Nanobody variants against a YEATS family protein from Aquimarina

The target is a YEATS family protein from Aquimarina, and the binder is a nanobody.

Target sequence: MEQKYNLKAILNTNYEPITFRLKGKPHYQIFLQIESSSFDPGLDQVTYVEYKLHKTFKNRTRIAKSKHNNFEIEIKAWGTFVVQCTVGQKDAEPFVFSQDIKDVLEKKAV

Starting nanobody sequence: DVQLQASGGGSVQAGGSLRLSCVASQNYTFGYFVGWYRQVPGSQRERVALIVDGGTNYAGSVEGRFTISRDNAKNSIYLQMNNLKPEDSAVYYCRAWKDGDYWGQGTQVTVSS

Every structure and every outcome described here is a structure prediction model's view of the interface, not a laboratory measurement.

The first variant carried the substitution F33L. F33 sits in CDR1 of the nanobody, where its aromatic ring packed against Q29 of the target. The change is predicted to be beneficial, so L33 was carried forward. The leucine still packed against Q29, while the neighboring binder residue Y32 gained hydrogen bonds to the target's Q29 and K76. A plausible reading is that leucine's smaller, flexible side chain suits this spot better than a rigid ring.

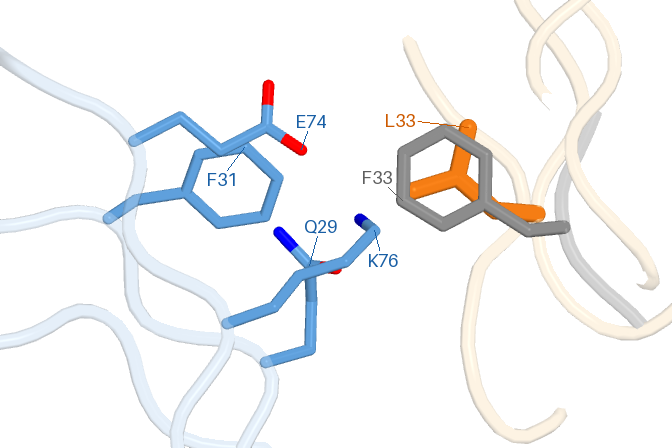
Close-up of F33L, with the old side chain in gray, the new one in orange and target residues Q29, F31, E74 and K76 in blue. The close-ups each come from a single predicted structure, whose polar contacts are dashed; only those that persist from model to model count as bonds in the text.

The next variant combined Y32H + D53E. In the incumbent, Y32 in CDR1 packed on the target's F20 and Q29 and hydrogen-bonded to Q29 and K76. D53, in CDR2, packed on I18, and its side chain hydrogen-bonded to the backbone of T19. Together the two substitutions are computed to be favorable, and both were kept. H32 still packed on F20 and Q29 but lost the tyrosine's hydrogen bonds, and E53 made only slight contact with the target. Nearby, G54 gained backbone hydrogen bonds to T13, and N57 came to pack on I10. The contacts at the two substituted positions do not account for the gain, nor can it be assigned to either one.

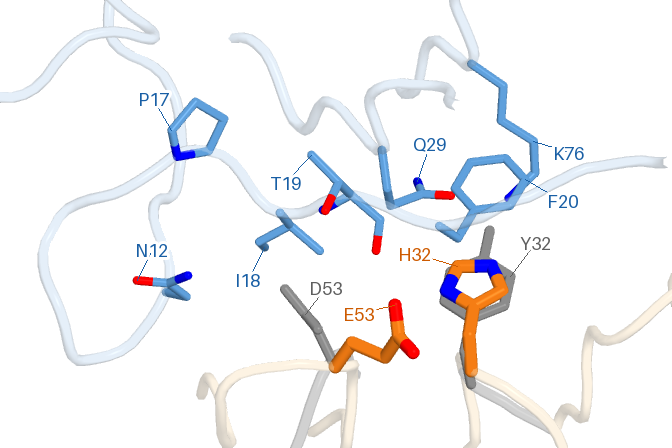
Close-up of Y32H and D53E, with target residues N12, P17, I18, T19, F20, Q29 and K76.

E53D then tested position 53 alone, with H32 and L33 in place. E53 had only light contact with the target's N12, I18, T19 and F20. The modelled interaction gets weaker with aspartate, and the incumbent kept E53. D53 grazed just I18 and T19. Both residues are acidic, so the longer reach of glutamate is the likelier difference.

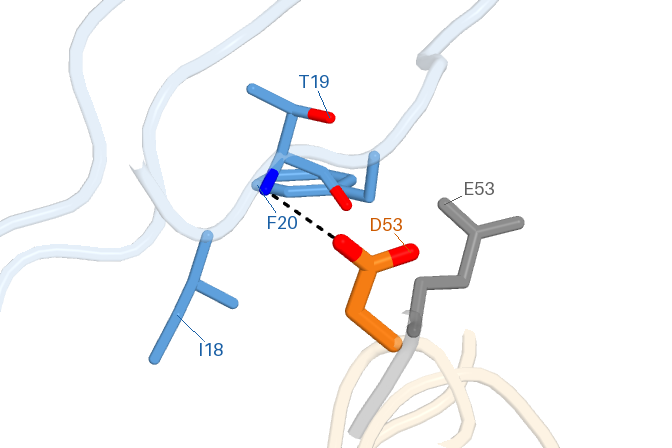
Close-up of E53D, with target residues I18, T19 and F20.

L33F returned to CDR1. L33 packed on Q29 of the target. This substitution is predicted to weaken binding, and L33 stayed. F33 touched more of the target, packing on I18, F20 and Q29, but the pose shifted: H32 lost its packing on F20 and Q29, and G54 lost one of its backbone hydrogen bonds to T13. The larger ring may have been accommodated only at its neighbors' expense.

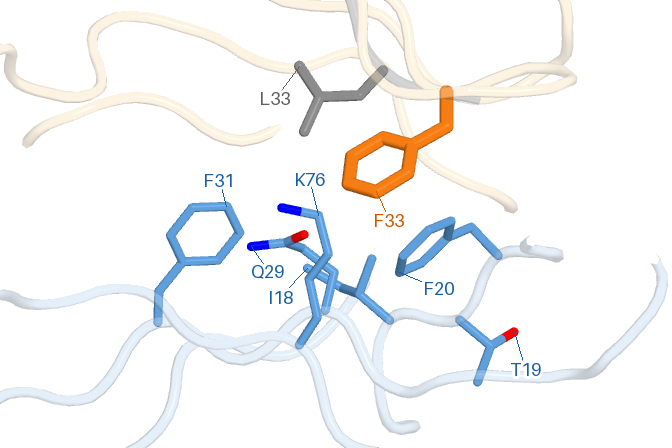
Close-up of L33F, with target residues I18, T19, F20, Q29, F31 and K76.

G54L + R95E changed two loops at once. G54, in CDR2, reached T13 through backbone hydrogen bonds. R95, in CDR3, formed a salt bridge with the target's E74 while lying near the like-charged K76. Computed binding goes down sharply, and neither substitution was adopted. The model did not settle on a reliable placement, so no new contacts can be read. Putting E95 where R95 had faced E74 would set two negative charges against each other, a likely contributor, but the effect of G54L was not separated from it.

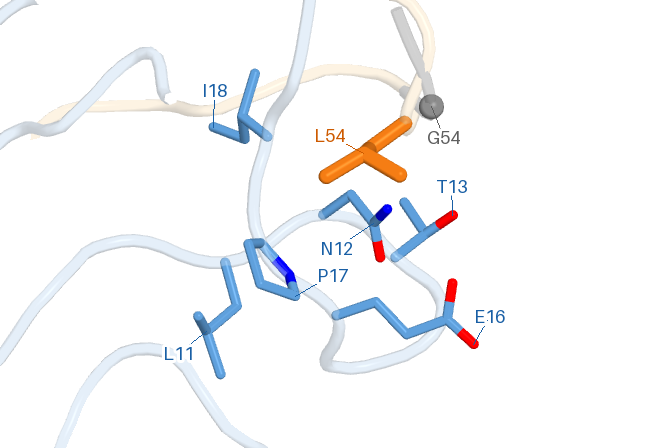
Close-up of G54L, laid onto the earlier design's pose, with target residues L11, N12, T13, E16, P17 and I18.

In G55A + A59S, both positions lie in CDR2. G55 lightly touched the target's T13, and A59 lightly touched N69. The pair is computed to be unfavorable, and the incumbent was unchanged. S59 did gain a hydrogen bond to N69, as its added hydroxyl allows. A55, however, kept no lasting contact, G54 lost its backbone hydrogen bonds to T13, and N57 lost its packing on I10. The extra methyl group at position 55 may have disturbed this tight loop, although the two changes were not tested apart.

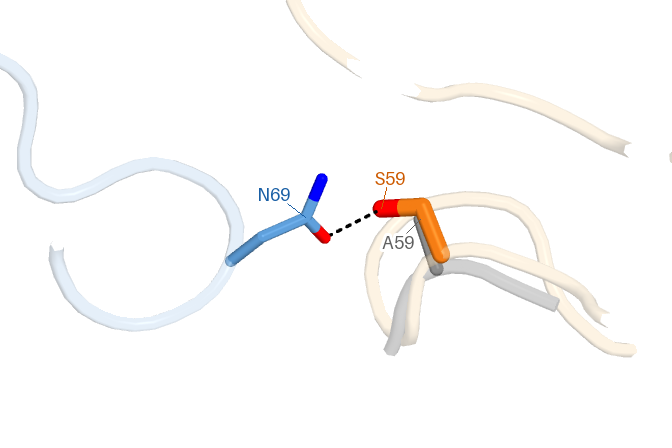
Close-up of A59S, with target residue N69.

R95K kept the positive charge in CDR3. R95 was paired with the target's E74 in a salt bridge, with K76 close by. The substitution is predicted to be deleterious, and R95 remained. K95 retained the salt bridge and the same proximity to K76, so the direct contacts do not explain the loss. Elsewhere, H32 lost its packing on Q29, N57 its packing on I10, and G54 one of its hydrogen bonds to T13. Charge alone, it seems, does not replace arginine here.

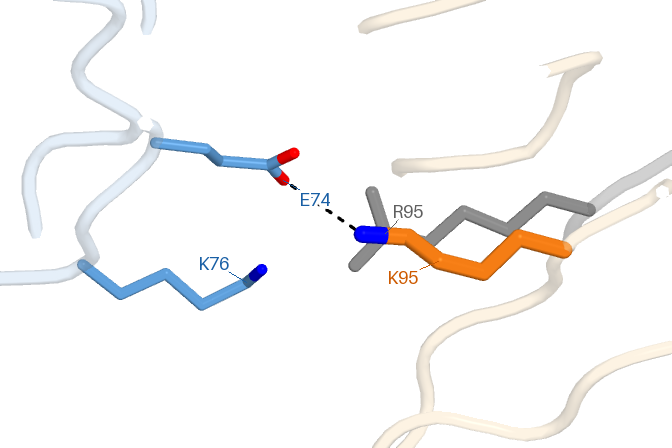
Close-up of R95K, with target residues E74 and K76.

G54Q + R95M again paired the two loops. G54 supplied backbone hydrogen bonds to T13, and R95 the salt bridge to E74. The modelled interaction gets much weaker, and both original residues were retained. Q54 made only marginal contact with the target's N12, and M95 held no stable contact at all. D101 of the binder gained a salt bridge with K76, but this did not rescue the variant. Methionine carries no charge to pair with E74, which probably contributed, though the share due to Q54 is unknown.

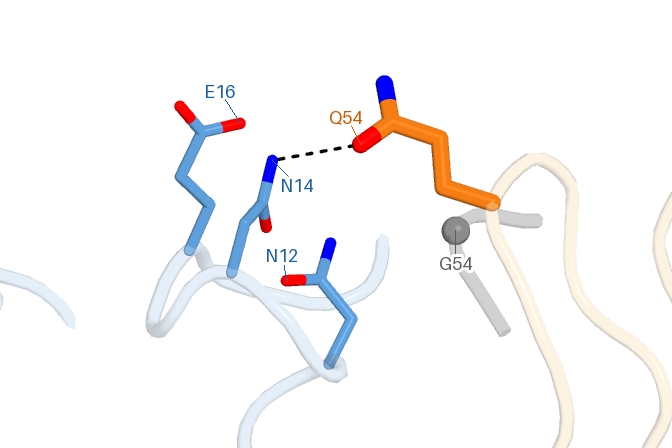
Close-up of G54Q, with target residues N12, N14 and E16.

With G55D + R95F, a small, flexible CDR2 residue that brushed T13 became acidic, and the arginine bridged to E74 became aromatic. Together they are predicted to be strongly deleterious, and the incumbent stood. The predicted pose was too uncertain to yield contacts. Phenylalanine cannot form arginine's salt bridge, a reasonable partial explanation, but G55D may have mattered as well.

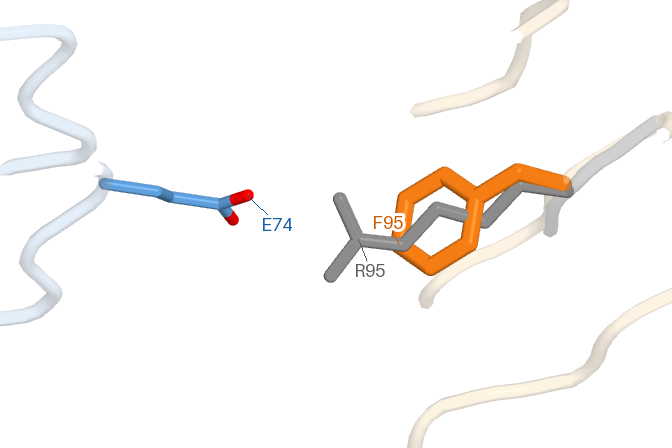
Close-up of R95F, laid onto the earlier design's pose, with target residue E74.

L50F + W97M altered two apolar side chains. L50, in CDR2, packed on the target's F31. W97, in CDR3, covered F20, L22 and the side chain of K76. Computed binding goes down by a large margin, and neither change was taken up. F50 kept F31 and added I18, whereas M97 packed on Q29 and K76 and gave up F20 and L22. Loss of tryptophan's broad aromatic surface is the likelier cause, though no variant isolated it.

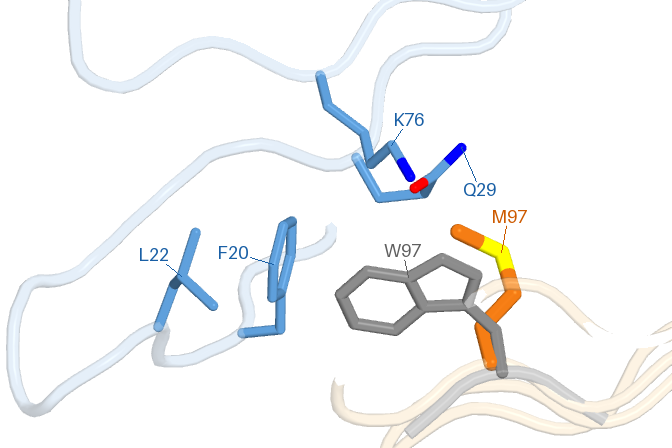
Close-up of W97M, with target residues F20, L22, Q29 and K76.

N57H + K98D joined a CDR2 change to one in CDR3. N57 packed on the target's I10, and K98 had no lasting contact with the target. The combination is predicted to strengthen binding, and both substitutions entered the incumbent. H57 still packed on I10 and added a side-chain hydrogen bond to the backbone of L11. D98 packed on F20 and hydrogen-bonded to the backbone of R21. The pose also shifted, with H32 losing its contacts to F20 and Q29. Replacing a positive side chain with a negative one near the basic R21 probably helped, but the two changes were not separated.

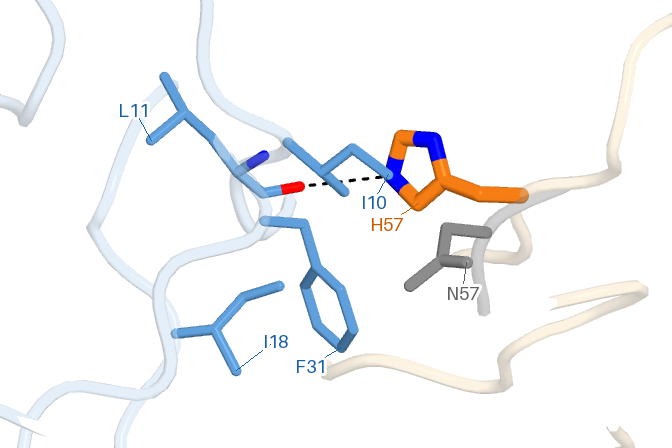
Close-up of N57H, with target residues I10, L11, I18 and F31.

D98E lengthened the new acidic side chain by one carbon. D98 packed on F20 and hydrogen-bonded to the backbone of R21. This variant is predicted to be neutral, and D98 was retained. E98 made only slight contact with R21, losing the aspartate's closer interactions. Since the outcome hardly moved, the negative charge may matter more than those exact contacts.

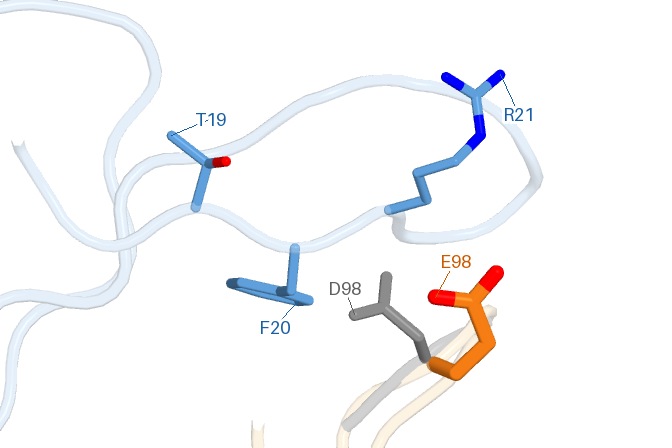
Close-up of D98E, with target residues T19, F20 and R21.

L33V trimmed the CDR1 residue that, in the shifted pose, packed on both I18 and Q29. It is predicted to weaken binding, and L33 stayed in place. V33 still packed on I18 but no longer on Q29. The shorter side chain probably fills the space less well, just as phenylalanine may have filled it too fully.

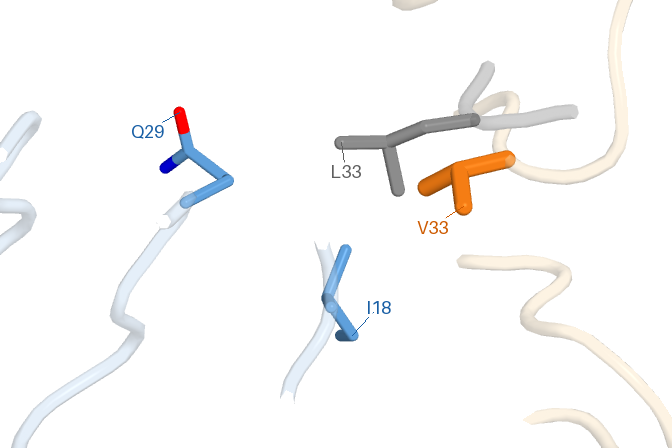
Close-up of L33V, with target residues I18 and Q29.

E53H + D98W replaced two acidic residues. E53 packed on the target's N12 and made backbone hydrogen bonds to N12 and T13, while D98 held F20 and the backbone of R21. The pair is computed to be unfavorable, and both acids were kept. H53 preserved every listed contact of E53, but W98 only grazed R21. Loss of negative charge near R21 is one likely factor, with the part played by H53 unresolved.

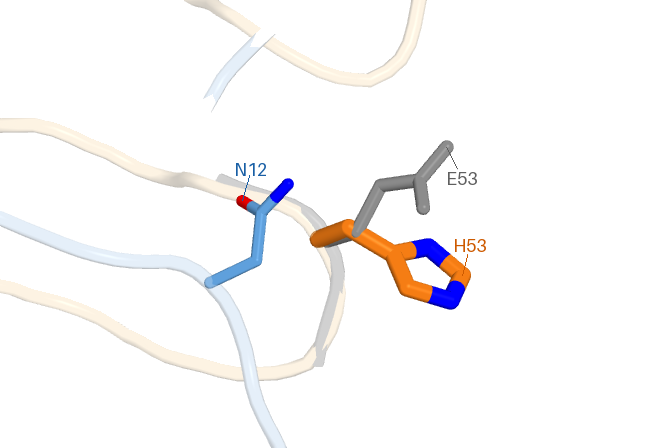
Close-up of E53H, with target residue N12.

L50Q + R95N made two contact residues polar and uncharged. L50 packed on F31, and R95 was bridged to E74. The modelled interaction gets far weaker, and the incumbent held. No dependable pose emerged from which to read contacts. Glutamine suits the apolar F31 less well than leucine does, and asparagine lacks the charge to pair with E74; either loss, or both, could be responsible.

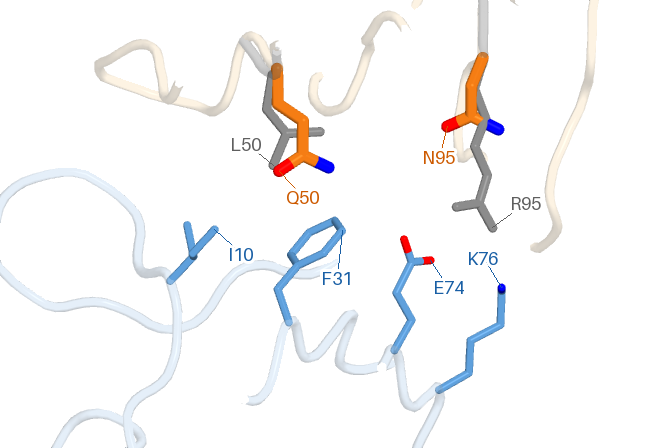
Close-up of L50Q and R95N, laid onto the earlier design's pose, with target residues I10, F31, E74 and K76.

H57L replaced the CDR2 histidine that packed on I10 and hydrogen-bonded to the backbone of L11. The substitution is predicted to be neutral, and H57 was kept. L57 spread light contacts over I10, L11, N12, T13 and I18 but lost the hydrogen bond, and E53 lost its contacts with N12 along with a backbone hydrogen bond to T13. An apolar side chain next to I10 and L11 may offset what the histidine had supplied.

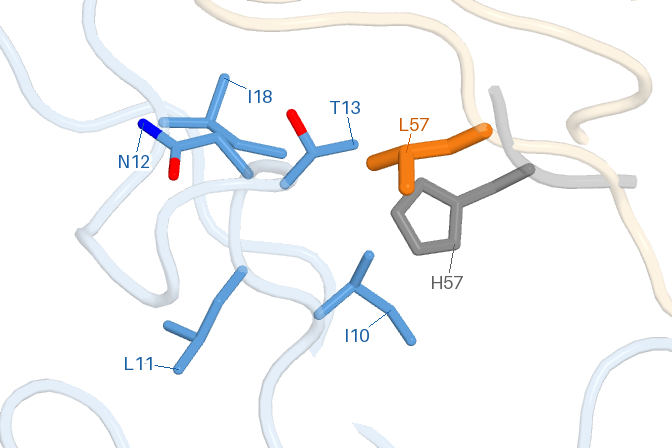
Close-up of H57L, with target residues I10, L11, N12, T13 and I18.

The best design overall carried F33L, Y32H, D53E, N57H and K98D, and its predicted binding is far stronger than that of the starting nanobody.

Best nanobody sequence: DVQLQASGGGSVQAGGSLRLSCVASQNYTFGHLVGWYRQVPGSQRERVALIVEGGTHYAGSVEGRFTISRDNAKNSIYLQMNNLKPEDSAVYYCRAWDDGDYWGQGTQVTVSS

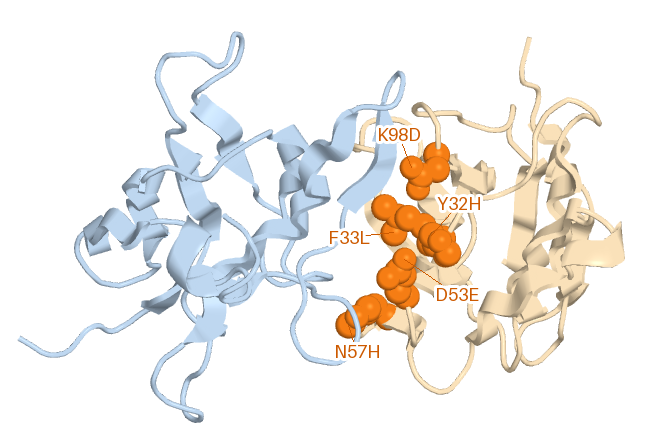
The whole complex, with the target in pale blue, the nanobody in pale orange and the side chains that differ from the start as orange spheres.

For this target, the predictions favor a binder that combines apolar packing with well-placed charge. Position 33 is the most clearly defined: leucine did better than both the larger phenylalanine and the smaller valine beside I18 and Q29. At position 95, arginine facing E74 is favored. Lysine alone was worse, and acidic, apolar and uncharged polar replacements all appeared in much weaker variants, though always with a second change. Position 98 favors a negative charge near R21, with aspartate and glutamate about equal. Glutamate is preferred to aspartate at position 53, for reasons the contacts leave unclear.

Other lessons are less certain because edits came together. L50 against F31 and W97 against F20 are best left as apolar side chains, with W97 kept broad and aromatic. G54 and G55 are best left as glycines, since every variant that changed either one was worse. Position 57 tolerates histidine or leucine beside I10. The separate value of H32 remains unknown. R47, which packs on F31 and pairs with E72, and D101, which pairs with K76, also support the modelled interface, but neither was varied.